# A nanobody against an Oleidesulfovibrio Hpt domain

Let's begin with a glutamate. It sits on a helix of our target, an Hpt domain protein from Oleidesulfovibrio, where it brings a negative charge to the edge of a hydrophobic patch. All the structures here are computed, and every effect on binding is an estimate that no experiment has checked.

The target: MATRPMELPVFAPDEAAQHLGLRREDVLYLAGMFLQDVKAWRETLETVAVQPDLLRAAAHRLKGEAANLGAQALRAAAFALESAILSGSCRVQTEELRLALLAELEAFAQEMHDGWQGKEAGVSKVTD

The starting nanobody: EVQLVESGGGLVQAGGSLRLSCVASGIDIEFYFMAWYRQPPGNERDWVATIKNERIAYADSVKGRFTVSRDNAKNTLYLQMNSLEPEDTATYYCWDFNDNIWGQGTLVTVSS

Numbering runs sequentially along each chain, without an antibody scheme. Our glutamate is the target's Glu65, and the patch includes Leu20, Leu22, Leu30, Met33 and Leu69. Each round mutates the nanobody that is best so far, the current lead, and is judged against it.

## F97Y and D99E

In the binder's CDR3, Phe97 lies against the target's Leu30, Glu65, Asn68 and Leu69, while Asp99 grazes His60 and Asn68. With both mutated, computed binding goes down sharply, and no reliable pose emerges. A hydroxyl may fit poorly among those leucines, though the longer acid could also contribute.

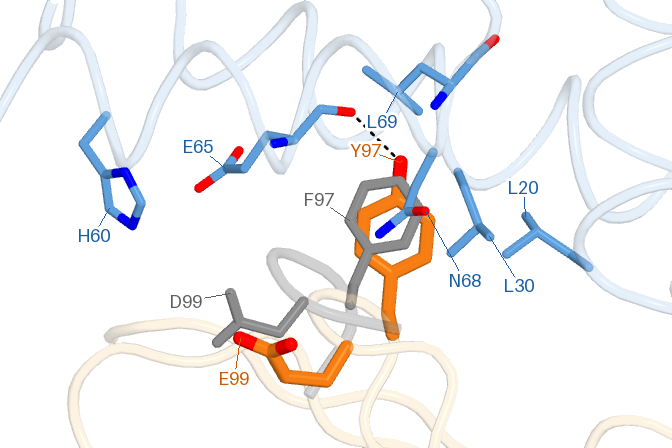
F97Y and D99E near Leu30, His60, Glu65 and Asn68, with old side chains gray, new ones orange and target residues blue. Each close-up shows one of several predicted models, with close polar atoms joined by dashes; the text goes by what most predictions agree on, which may be fewer bonds.

## Y58V

Tyr58, in CDR2, has no steady contact with the target. Swapping it for valine is predicted to be harmless, with no real gain. Valine only brushes Ser124 and Val126 near the target's C-terminus, suggesting a peripheral position. We keep tyrosine.

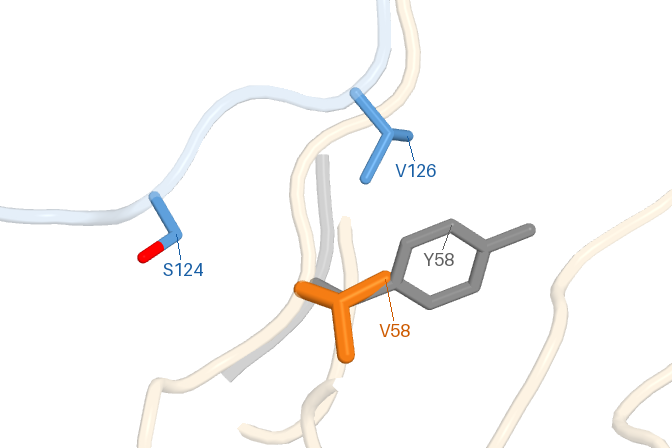
Y58V with the target's Ser124 and Val126.

## F31W and N100L

CDR1's Phe31 rests on the target's Arg61 and hydrogen-bonds to it through the backbone; CDR3's Asn100 touches Leu20. The pair is predicted to be harmful. The pose becomes uncertain, so we cannot tell whether tryptophan's bulk or the loss of a polar amide matters more.

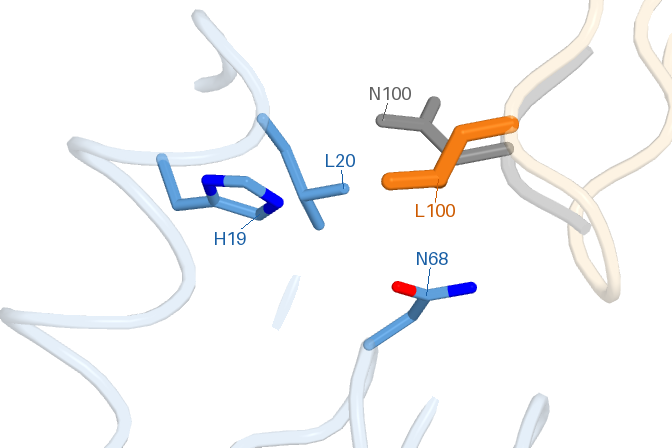
N100L with the target's His19, Leu20 and Asn68.

## F31L and F97L

Now leucine replaces both Phe31, on the target's Arg61, and Phe97, between Leu30 and Leu69. Computed binding goes up, and this becomes the current lead. Leu31 still touches Arg61, without the hydrogen bond, and Leu97 keeps the ring's contacts, including a backbone bond to Asn68. The binder's Phe33 also reaches Phe34, and its Asn53 bonds to Asp37. Smaller hydrophobic groups may let the loops settle better, but the credit belongs to the pair.

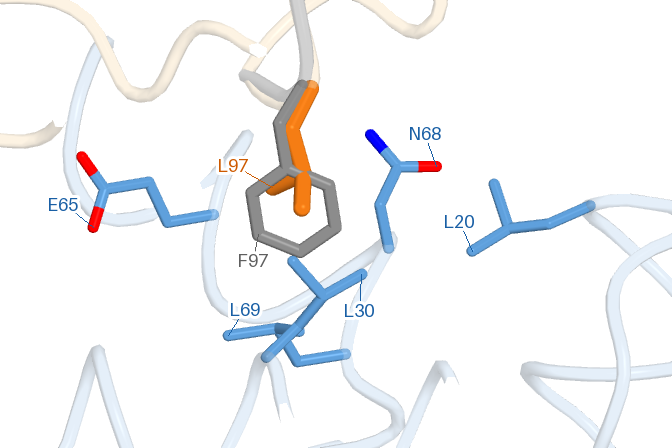
F97L among the target's Leu30, Glu65, Asn68 and Leu69.

## L31P and I56Y

Leu31 leans on the target's Arg61, and the backbone of CDR2's Ile56 bonds to Asp128. This combination is predicted to be very harmful. Both new residues barely reach the target, and the binder loses its Asp46 salt bridge to Arg23 and Asn53 bond to Asp37. Proline may distort CDR1, or tyrosine may displace CDR2.

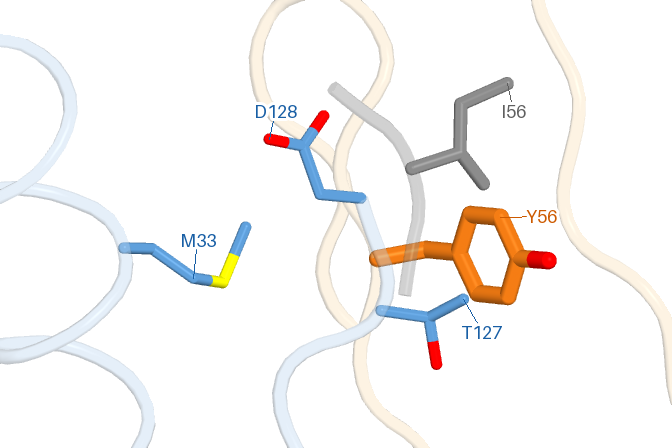
I56Y with the target's Met33, Thr127 and Asp128.

## F33T

The ring of CDR1's Phe33 covers the target's Leu30, Met33, Phe34 and Glu65. With threonine here, computed binding goes down. The new residue hydrogen-bonds to Glu65 but gives up the hydrophobic contacts, and that bond apparently cannot pay for uncovering the patch.

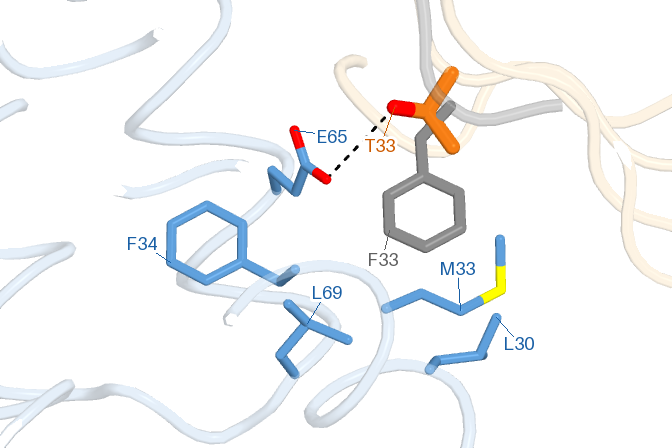
F33T facing the target's Leu30, Met33, Phe34 and Glu65.

## R55K and A57G

In CDR2, Arg55 hydrogen-bonds to the target's Gln36 and forms a salt bridge with Asp37, while Ala57 touches Tyr29 and Val126. Together the mutations are predicted to be helpful, and we carry both forward. Lys55 merely rests on Gln36, and Gly57 hardly touches anything, so local contacts do not explain the gain. Elsewhere, the framework's Tyr37 now meets and hydrogen-bonds to the target's Asp26; perhaps the nanobody seats itself differently.

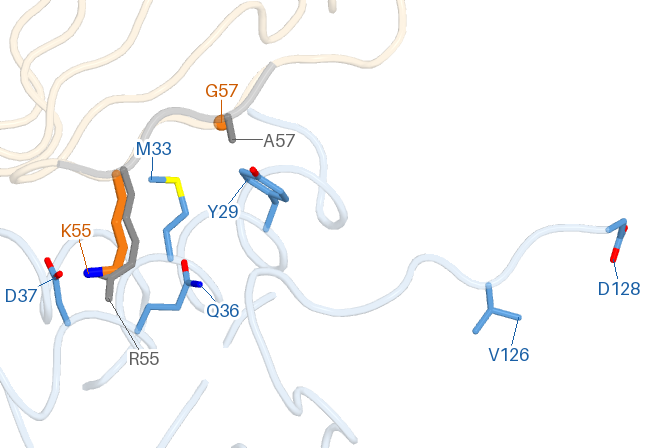
R55K and A57G near the target's Tyr29, Met33, Gln36 and Asp37.

## T50S and L97S

CDR2's Thr50 touches the target's Met33, and Leu97 nestles against Leu30 and Leu69. Two serines send computed binding down steeply, leaving no trustworthy pose. A small polar residue at 97 would plausibly leave those leucines uncovered, but this round alone cannot separate the mutations.

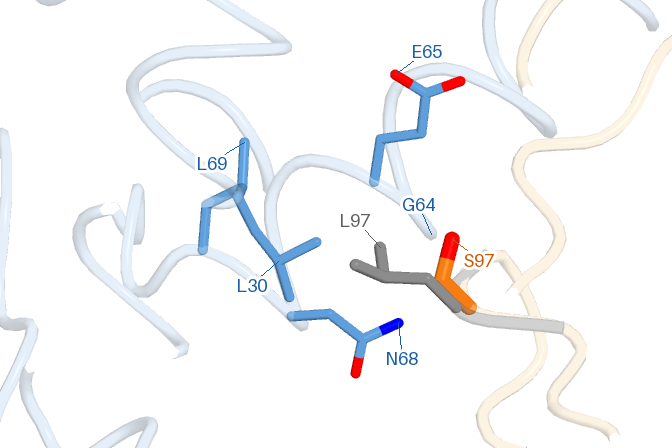
L97S with the target's Leu30, Glu65, Asn68 and Leu69.

## F33R

Back to Phe33, which spans the target's Leu30, Met33, Phe34 and Glu65. Arginine is predicted to be severely harmful. It does form salt bridges with Asp37 and Glu65, yet the pose shifts, and the framework loses its bonds to Asp26 and Arg23. As with threonine, polar partners seem a poor trade for hydrophobic cover.

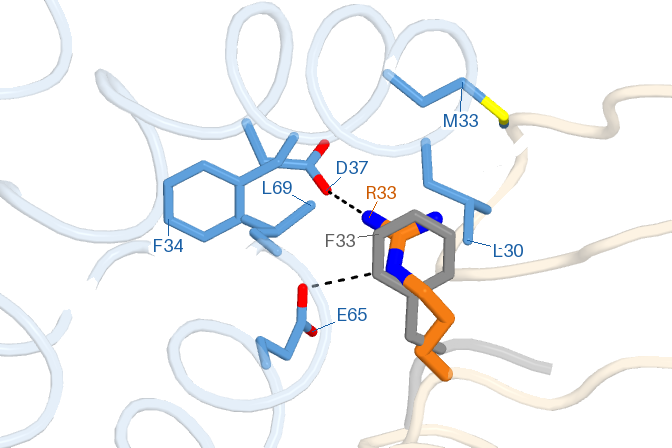
F33R amid the target's Leu30, Met33, Asp37 and Glu65.

## Y32W and L97F

CDR1's Tyr32 lies on the target's Arg61, and Leu97 contacts Leu30, Glu65, Asn68 and Leu69. When both grow, computed binding goes down a long way. Each keeps its partners, although the binder's Tyr37 loses its bond to Asp26. Crowding is possible, but the contacts hardly account for so large a drop.

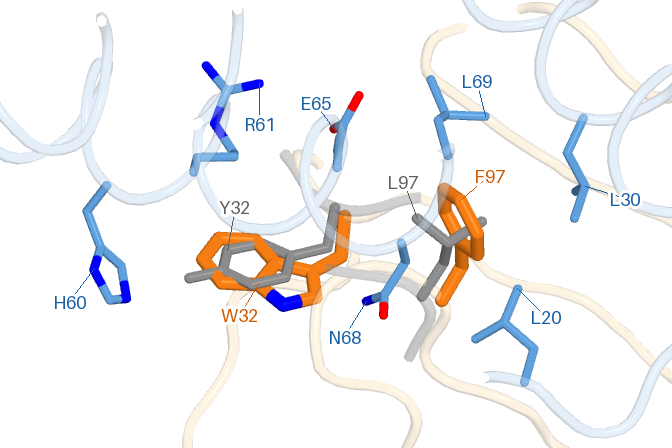
Y32W and L97F near the target's Leu30, Arg61, Asn68 and Leu69.

## T50V and N53K

Here Thr50 sits against the target's Met33, and Asn53 hydrogen-bonds to Asp37. The double mutation is predicted to be harmful. Valine adds contact with Leu30, but lysine finds no steady partner despite the nearby acid. The binder's Tyr37 also leaves Asp26, and Leu97 leaves Leu69, so losses probably outweigh the added packing.

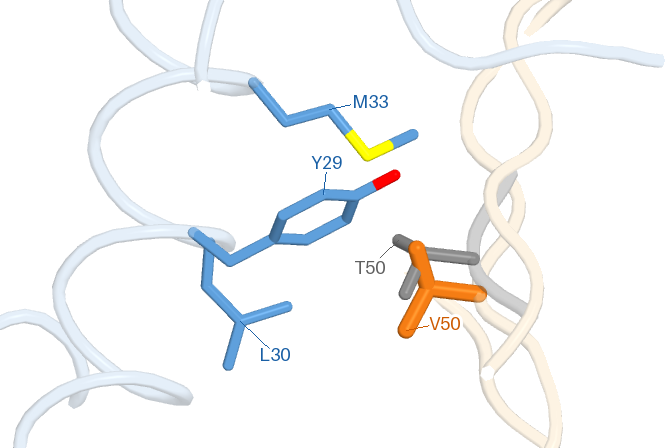
T50V with the target's Tyr29, Leu30 and Met33.

## G57V and N100H

Gly57 skims the target's Tyr29 and Met33, and Asn100 touches Leu20. Computed binding goes down heavily with this pair, and the model offers no dependable pose. Branched valine may be too big where alanine and glycine fit, though histidine could be responsible too.

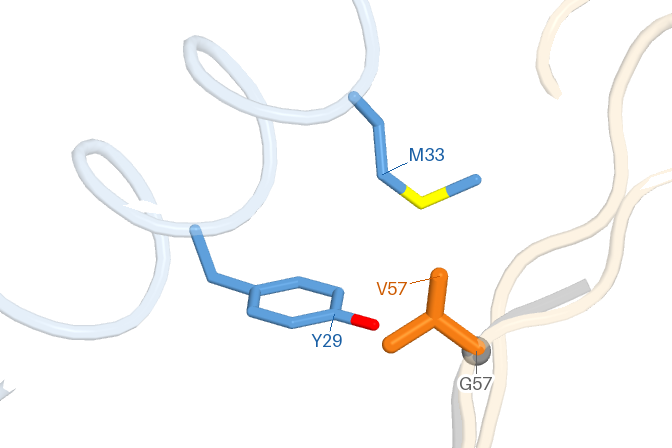
G57V near the target's Tyr29 and Met33, with the variant laid onto the earlier design's pose.

## T50S

This time Thr50, against the target's Met33, becomes serine by itself. Computed binding goes up, giving us a new current lead. Serine keeps that contact, and the binder's Lys55 slips off Gln36, which leaves the gain unexplained; shedding a methyl may ease a tight fit. We can now infer that L97S was the trouble in the double-serine round.

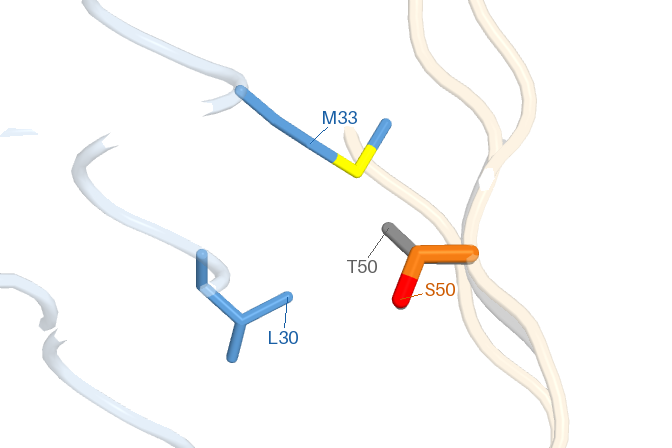
T50S beside the target's Leu30 and Met33.

## K52N and L97F

CDR2's Lys52 forms salt bridges with the target's Asp37 and Glu65, while Leu97 sits against Leu30 and Leu69. The prediction for this pair is strongly harmful, with no convincing pose. Short, neutral asparagine cannot replace those bridges, a likely cost, although the returning phenylalanine may add to it.

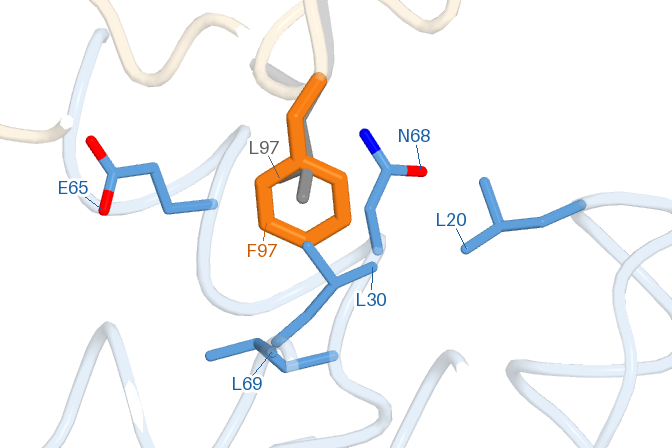
L97F with the target's Leu20, Leu30, Asn68 and Leu69.

## W95Y

CDR3's Trp95 stretches across the target's Leu20, Leu22 and Leu30. Tyrosine takes computed binding far down. It keeps Leu20 and hydrogen-bonds to Asn68 but misses the other leucines, and the binder's Tyr37 and Asn98 lose bonds to Asp26 and Asn68, respectively. The patch seems to need the broad indole.

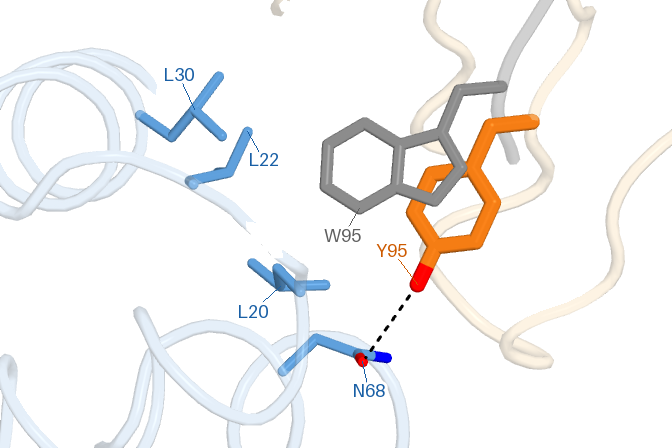
W95Y with the target's Leu20, Leu22, Leu30 and Asn68.

## I51M and N100L

CDR2's Ile51 only grazes the target's Met33, and Asn100 rests on Leu20. These mutations are predicted to be harmful. Met51 stays marginal, while Leu100 moves to His19 and Asn68. Despite some new contacts elsewhere, the binder's Tyr37 and Asp46 let go of Asp26 and Arg23, perhaps because the framework tilts.

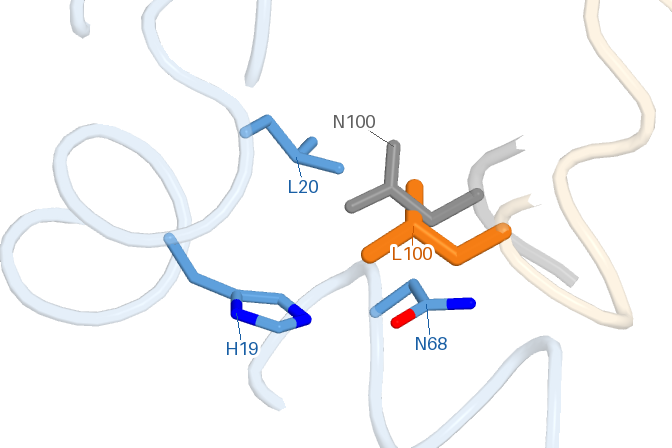
N100L near the target's His19, Leu20 and Asn68.

## What this target wants

The best design carries F31L, T50S, R55K, A57G and F97L. It has a confidently modelled interface and far better predicted binding than the start.

Its sequence: EVQLVESGGGLVQAGGSLRLSCVASGIDIELYFMAWYRQPPGNERDWVASIKNEKIGYADSVKGRFTVSRDNAKNTLYLQMNSLEPEDTATYYCWDLNDNIWGQGTLVTVSS

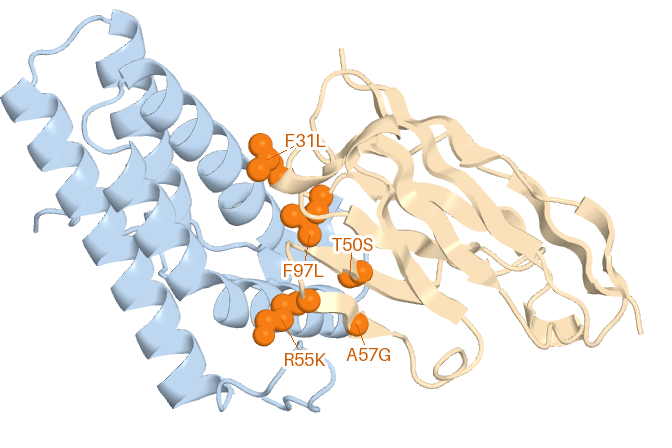
The final complex, with the target pale blue, the binder pale orange and side chains that differ from the start as orange spheres.

The predictions favor hydrophobic cover at the center: the binder's Trp95 across the target's Leu20, Leu22 and Leu30, Phe33 over Met33 and Phe34, and Leu97 beside Leu69. They favor a small serine at binder position 50, against Met33. Leucine at 31 and 97, lysine at 55 and glycine at 57 also belong here, though each arrived in a pair.

Around that center, the models keep complementary polar groups. The binder's Lys52 bridges the target's Asp37 and Glu65, Asn53 bonds to Asp37, and Asn98 to Arg61, Glu65 and Asn68. The framework contributes as well, with Tyr37 on the target's Asp26, Trp47 on Tyr29, and Glu44 and Asp46 on Arg23.

The predictions argue against polar replacements at 33 and 97, a smaller ring at 95, and changes that loosen the framework's hold. Above all, they warn against courting Glu65 at the expense of the hydrophobic patch beside it.